Engineer: A strand of the target, a VOC family protein from Alicyclobacillus, presents a leucine that three side chains of our antibody Fv gather around.

The target sequence is: MLDYLGLTFAEIPVREFDRARTFYEDVLKFSILHLDATNRWCLYAIPTSQTAVAIYSNREMAGESPSQTRLVLEVKDLNQMIHYLQIHNIEVEPIRFHEQENFRISGFIDPSGNVWRIWSRST

The starting Fv is: VH: QVQLVQSGAEVKKPGSSVKVSCKASGGSINRYVISWVRQAPGQGLEWMGWILAMFGMTNYAQKFQGRVIITADESSNTAYMELNSLKSEDTAVYYCAKGPNPWDPNENHNPNDGLWIWGQGTMVTVSS VL: DIVLTQTPLSLPVSLGDQASISCRSSQSLVSSRGNTYLHWYLQKPGQSPKLLIYKVSNRFSGVPDRFSGSGSGTDFTLKISRVEAEDLGVYFCSQSLEDLPPTFGAGTKLELK

Structure prediction before any mutation:
């Protein structure tokens, strides 16, 4: 039997590992779960959730291509999140309202070109 | 408040194994990195390893690699440390401890910020 | 492994004295992001260790302000401005520098003269 236990976390490629750490730790406020600095890998807890995401930089490549997989964050207050990102000079997609499903969605791109979607349920 | 309560003292023969439990209360074990640290009588402290309980991810001190197994059980909210092939030198008090909760935005966000809560310790005596 | 050397190993005091304990690291405890991962613990007789100071100078919750930590790089000091009976025990420095095994100093026993 194929008994899956779950999807635990994604690993996303980043350029310039230390600069990426600054974005995820200082701007997004993610917390380190495990850092492997020698192998340029870091696992983050996403605060107030029960989820995690890892970043990595491959030593064999002079720059990682961004992931084509989009990661999707549910946030409590989308407008507040967008304002926060804009204060930090991060471009944010215009809000789209999906009327039938009753939610709002936006997005941003990290310094390495990886796409993040952010959404909230409508009030 | 989070508390860590450990199993009772044990007397073991050389060559046997011991499994010490560390039950968390006031929070979920899956929110913690649990470290195990031991102290031989009259000696200092020695880090043995940790577990990131949510993923079962472990890291062992090289000295104990191959002899120690650290596990966690979410349903009982308990971490375990098993030390195999016991020697008289393994006579010590064994502690579990946790650092800050990395998912809590009000705590320090770095698990390297020390061991914040300690269990009461478990004496393991290895003698013939 | 990073070696931490504590001095003195025994520090006899009278109540009300100022006490100072030194911890020296075999290498810098400063991470690539500028944090210094040096901590202080107190182990009272018959008890488990308790955190006093984390990252050089941050007092842990409930720790009296008579405890202070200072230092940089490889040299660190714990000071107690006015020793009380409840402060007696063994003090350990510890490091948890990124991607390395945590280590502890041998301890400094603070005891009555």

Analyst: That leucine is target L33, with numbering sequential along each chain instead of following an antibody scheme. All structures and binding outcomes here are computer predictions, not measurements.

Engineer: Heavy-chain R31 hydrogen-bonds to the backbone of target S49 and rests against Q50. What does R31F do?

Analyst: Predicted affinity holds about level, and the starting Fv remains the working design. The phenylalanine keeps the contact with target Q50 but loses the hydrogen bond, which suggests that bond is dispensable.

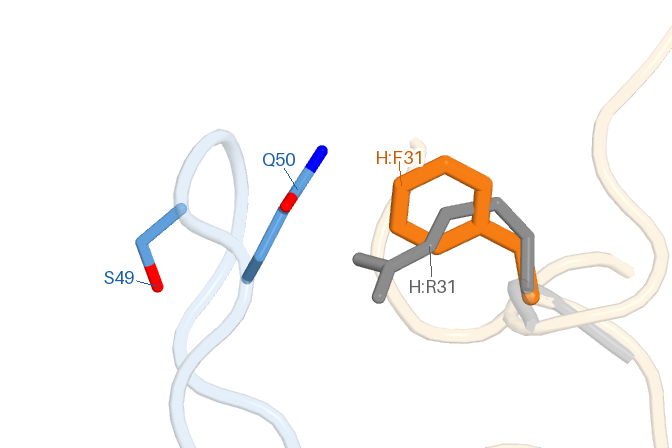
Heavy-chain R31F beside target S49 and Q50, with the old side chain gray, the new one orange and target residues blue. These views use one predicted model apiece and draw its polar contacts as dashes; some don't hold up in repeat predictions, and the text doesn't count them.

Engineer: What about heavy-chain R31K/L52G/N59D? Besides the R31 contacts, L52 lies against target L33, and N59 grazes target H34.

Analyst: This mutant comes out behind in the prediction and is dropped. It has no reliable modelled pose. Stripping the leucine from beside target L33 is a plausible cause, but the three substitutions cannot be separated.

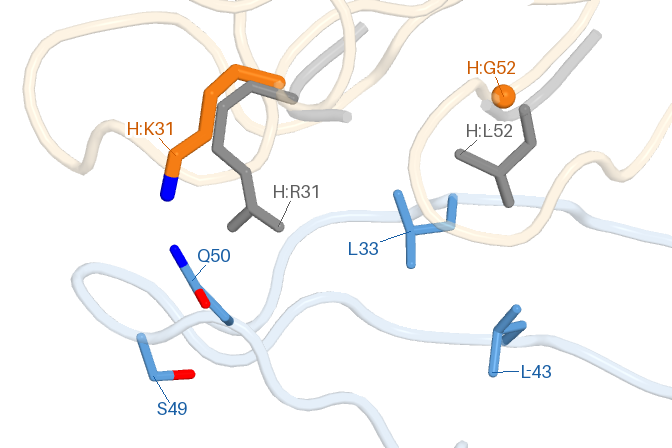
Heavy-chain R31K and L52G with target L33, L43, S49 and Q50.

Engineer: Heavy-chain W103, in CDR-H3, touches target L33, A45 and Q50 and hydrogen-bonds to the backbones of T48 and T51. How does W103E fare?

Analyst: Predicted affinity falls steeply, so tryptophan stays. The complex cannot be placed with confidence, but a smaller, charged glutamate is probably a poor cover for the nonpolar surface of target L33 and A45.

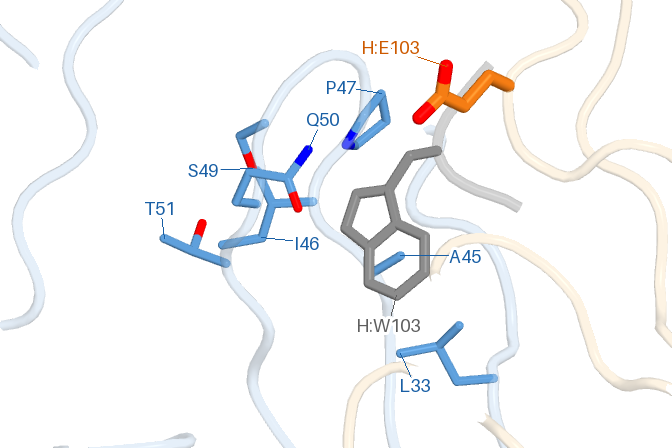
Heavy-chain W103E among target residues including L33, A45, Q50 and T51.

Engineer: In the same loop, heavy-chain P105 sits against target T48. What happens with P105G?

Analyst: It is predicted to boost binding and becomes the working design. The glycine only brushes target P47 and T48, while light-chain R33 shifts its packing from target E25 to T22. Those contacts hardly explain the gain. Removing proline's backbone constraint may let the loop settle more comfortably.

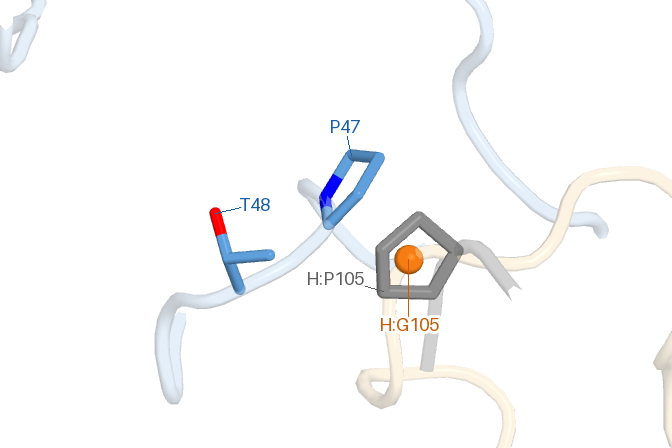
Heavy-chain P105G next to target P47 and T48.

Engineer: Suppose heavy-chain L52, the CDR-H2 contact with target L33, changes alone, as L52K.

Analyst: The mutant comes out far behind in the prediction, and leucine is retained. No trustworthy pose emerges. Lysine would likely bury a charge against a hydrophobic side chain, giving up water with nothing to compensate.

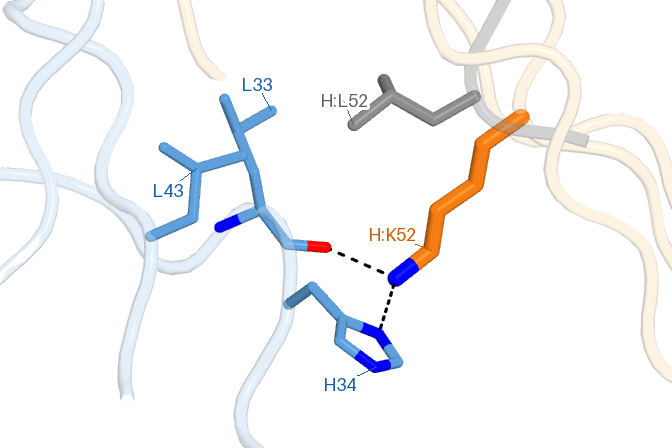
Heavy-chain L52K with target L33, H34 and L43.

Engineer: Take heavy-chain M54R/N108R/P111V. In the working design, M54 only skims target Q50, N108 has no consistent contact, and P111 lightly touches target I32 and L33.

Analyst: Predicted affinity rises, and all three join P105G in the working design. R54 hydrogen-bonds to the backbone of target Q50. R108 bonds to the backbone of target K29 and lies against K29 and P47. V111 makes a backbone-to-backbone hydrogen bond with target I32 and packs against L33.

Nearby, heavy-chain H109 and N110 gain hydrogen bonds to target S31 and I32 respectively, and heavy-chain P102 reaches target A45. Valine has the backbone NH that proline lacks, which may help the loop pair with the target strand, though no substitution can take the credit alone.

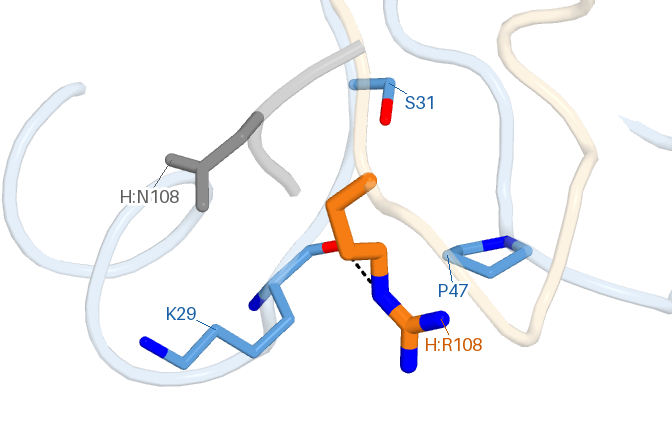
Heavy-chain N108R with target K29, S31 and P47, the old binder laid onto the new pose.

Engineer: Now heavy-chain H109F with light-chain R33N/L100S. H109 bonds through its backbone to target S31, and L100 has no regular partner. Light-chain R33 forms salt bridges with target E25 and D26, hydrogen-bonds to T22 and presses against the like-charged R21.

Analyst: Together they are predicted to diminish binding, so none is kept. F109 preserves the backbone bond, S100 stays out of contact, and light-chain N33 scarcely reaches target R21, E25 and I32. Light-chain S32 and D99 gain hydrogen bonds to target R21 and T38 respectively. The lost salt bridges may outweigh these, although the other substitutions could contribute.

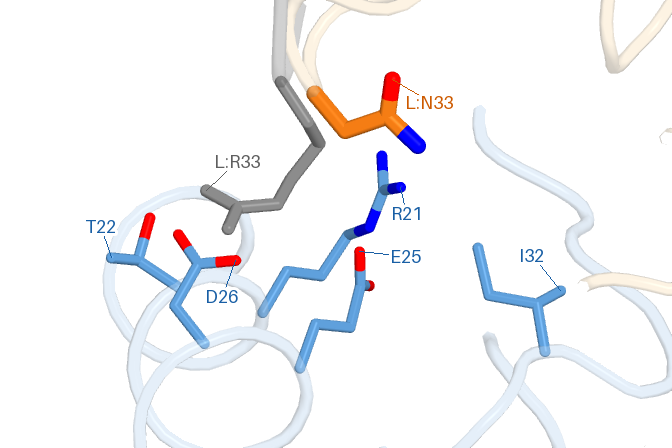
Light-chain R33N with target R21, T22, E25, D26 and I32.

Engineer: Heavy-chain W103 still covers target L33, A45 and Q50, with both hydrogen bonds in place. What does W103H give?

Analyst: A large fall in predicted affinity, and the working design stands. Again there is no dependable pose. Since both histidine and glutamate fare badly, the site probably needs the broad hydrophobic face of tryptophan.

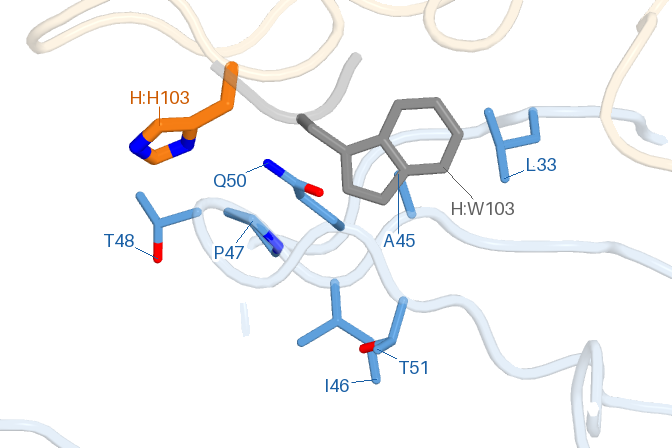
Heavy-chain W103H laid onto the earlier design's pose, near target residues including L33, A45, T48 and Q50.

Engineer: Heavy-chain Y32, in CDR-H1, makes no lasting contact with the target. And Y32F?

Analyst: The prediction is about even, so tyrosine stays. Phenylalanine makes no steady contact either, and the hydroxyl presumably matters little to the interface.

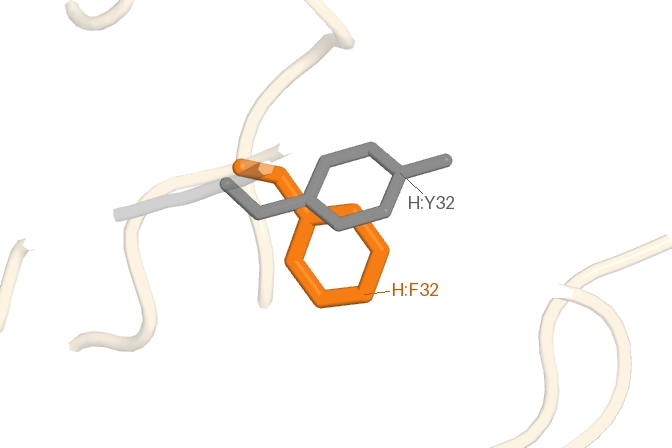
Heavy-chain Y32F, with no target residue close enough to draw.

Engineer: Heavy-chain N110 rests on target I32 and hydrogen-bonds to its backbone. How does N110F compare?

Analyst: It comes out behind in the prediction and is set aside. The ring lies against target S31, the bond to I32 disappears, and heavy-chain H109 and V111 lose their backbone bonds too. Heavy-chain R108 gains a bond to the backbone of target E25 but approaches the positive charge of K29. The asparagine seems to support a whole run of hydrogen bonds along the strand.

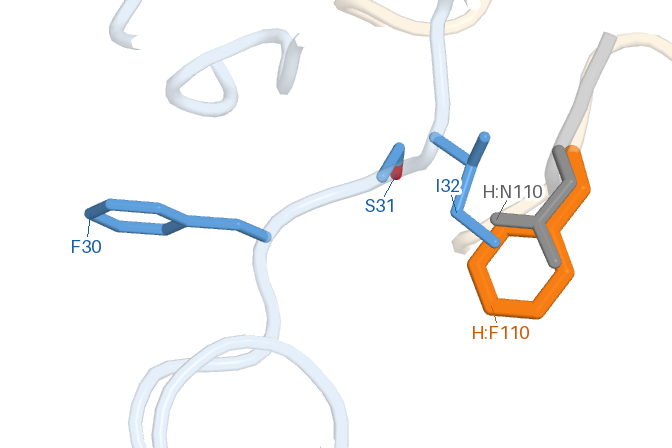
Heavy-chain N110F beside target F30, S31 and I32.

Engineer: What about R54L, where the heavy-chain arginine bonds to the backbone of target Q50?

Analyst: Predicted binding is essentially unchanged, and arginine remains. Leucine packs against target Q50 in place of the bond, while light-chain E98 comes close to the like-charged target E25. This suggests the earlier triple mutant's advantage does not depend on arginine here.

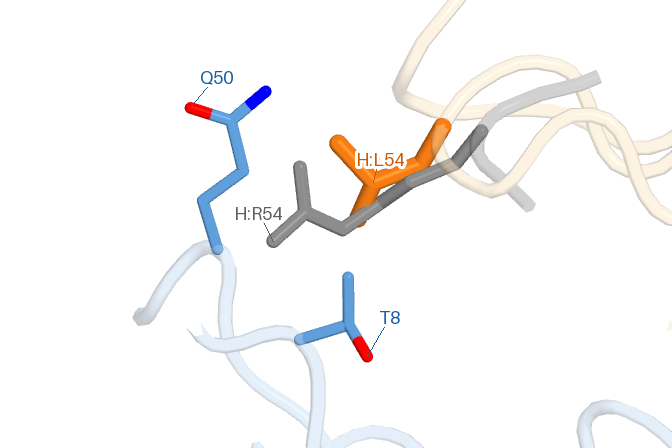
Heavy-chain R54L with target T8 and Q50.

Engineer: Light-chain D99, in CDR-L3, bonds to the backbone of target A37 and sits near the acidic D36. What comes of D99S?

Analyst: It roughly ties in the prediction and is not adopted. Serine removes the like-charge pairing and bonds to the backbones of target L35 and A37. Any repulsion there appears to cost little.

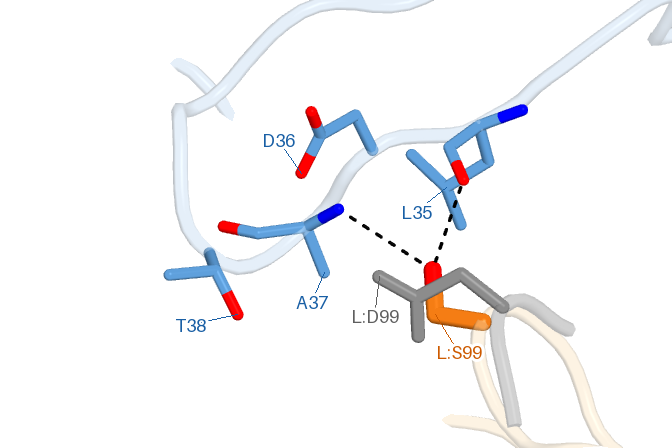
Light-chain D99S alongside target L35, D36, A37 and T38.

Engineer: Heavy-chain P102 contacts target L33 and A45, and its backbone bonds to target S31. What is the effect of P102I?

Analyst: Predicted affinity falls, so proline is kept. Isoleucine still meets target L33 but loses A45 and the S31 bond. Elsewhere, light-chain S32 gains a bond to target R21, and light-chain D99 touches target D36. This proline may hold the backbone in the shape that the S31 bond requires.

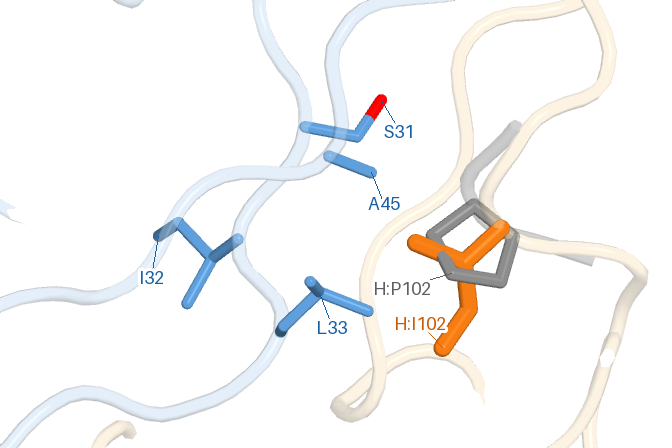
Heavy-chain P102I with target S31, I32, L33 and A45.

Engineer: Back at heavy-chain L52, against target L33, how does L52F do?

Analyst: It is predicted to diminish binding sharply, and leucine stays. Phenylalanine still touches target L33, and heavy-chain F55 now does too, so the contacts alone do not explain the loss. Taken with lysine and the glycine-containing mutant, it suggests a space suited to leucine's size and shape as well as its hydrophobicity.

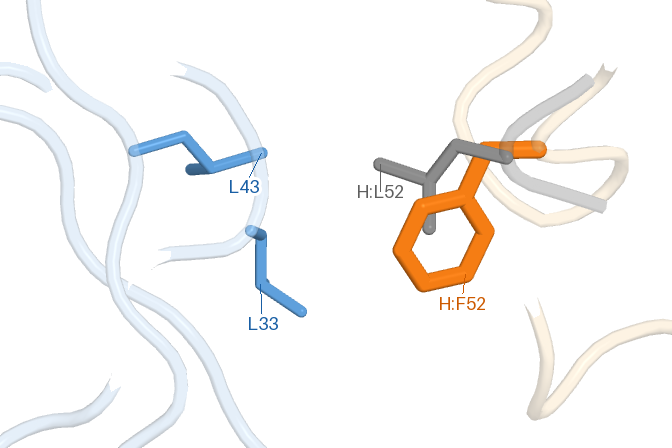
Heavy-chain L52F near target L33 and L43.

Engineer: Heavy-chain N112, in CDR-H3, has no stable partner on the target. What about N112F?

Analyst: This mutant comes out ahead in the prediction and becomes the working design. The ring settles against target I32, although heavy-chain P102 loses touch with target A45. The added hydrophobic contact is the likely benefit.

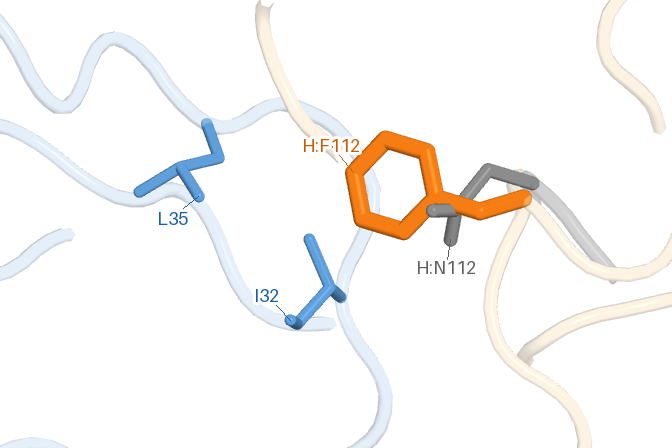
Heavy-chain N112F with target I32 and L35.

Engineer: Which design is best overall?

Analyst: The one carrying heavy-chain M54R/P105G/N108R/P111V/N112F, with the light chain unchanged. It comes out far ahead of the start in the prediction, with moderate confidence in the modelled interface.

Its sequence is: VH: QVQLVQSGAEVKKPGSSVKVSCKASGGSINRYVISWVRQAPGQGLEWMGWILARFGMTNYAQKFQGRVIITADESSNTAYMELNSLKSEDTAVYYCAKGPNPWDGNERHNVFDGLWIWGQGTMVTVSS VL: DIVLTQTPLSLPVSLGDQASISCRSSQSLVSSRGNTYLHWYLQKPGQSPKLLIYKVSNRFSGVPDRFSGSGSGTDFTLKISRVEAEDLGVYFCSQSLEDLPPTFGAGTKLELK

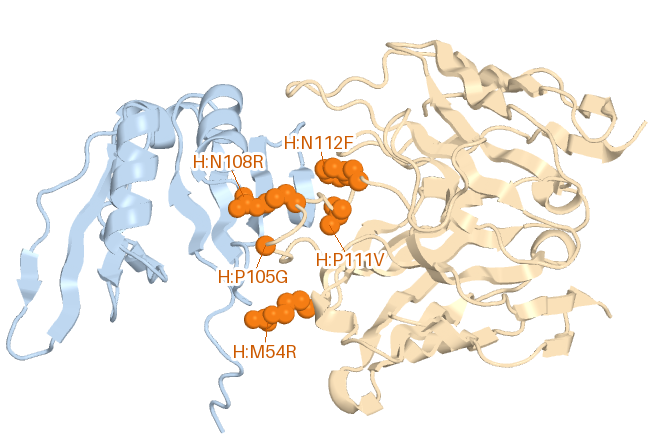
The whole final complex, with the target pale blue, the binder pale orange and side chains that differ from the start as orange spheres.

Engineer: So what does this target want from a binder?

Analyst: The predictions favor well-fitted hydrophobic cover over target I32 and L33: tryptophan at heavy-chain 103, leucine at 52 and phenylalanine at 112. They also favor hydrogen bonds along target S31 and I32, supplied by heavy-chain P102, N110 and V111, with flexible glycine at 105. V111 and R108 appear only within a combined gain, so their separate worth is uncertain.

Heavy-chain F55 and M57 cover target F9 and L43, though neither is varied. A positive side chain at light-chain 33 probably suits target E25 and D26. Heavy-chain 31, 32 and 54 and light-chain 99 tolerate the single substitutions tried.

The predictions argue against charge or an aromatic ring at heavy-chain 52, smaller polar residues at 103, and hydrophobic replacements at 102 or 110 that sacrifice hydrogen bonds to the target strand.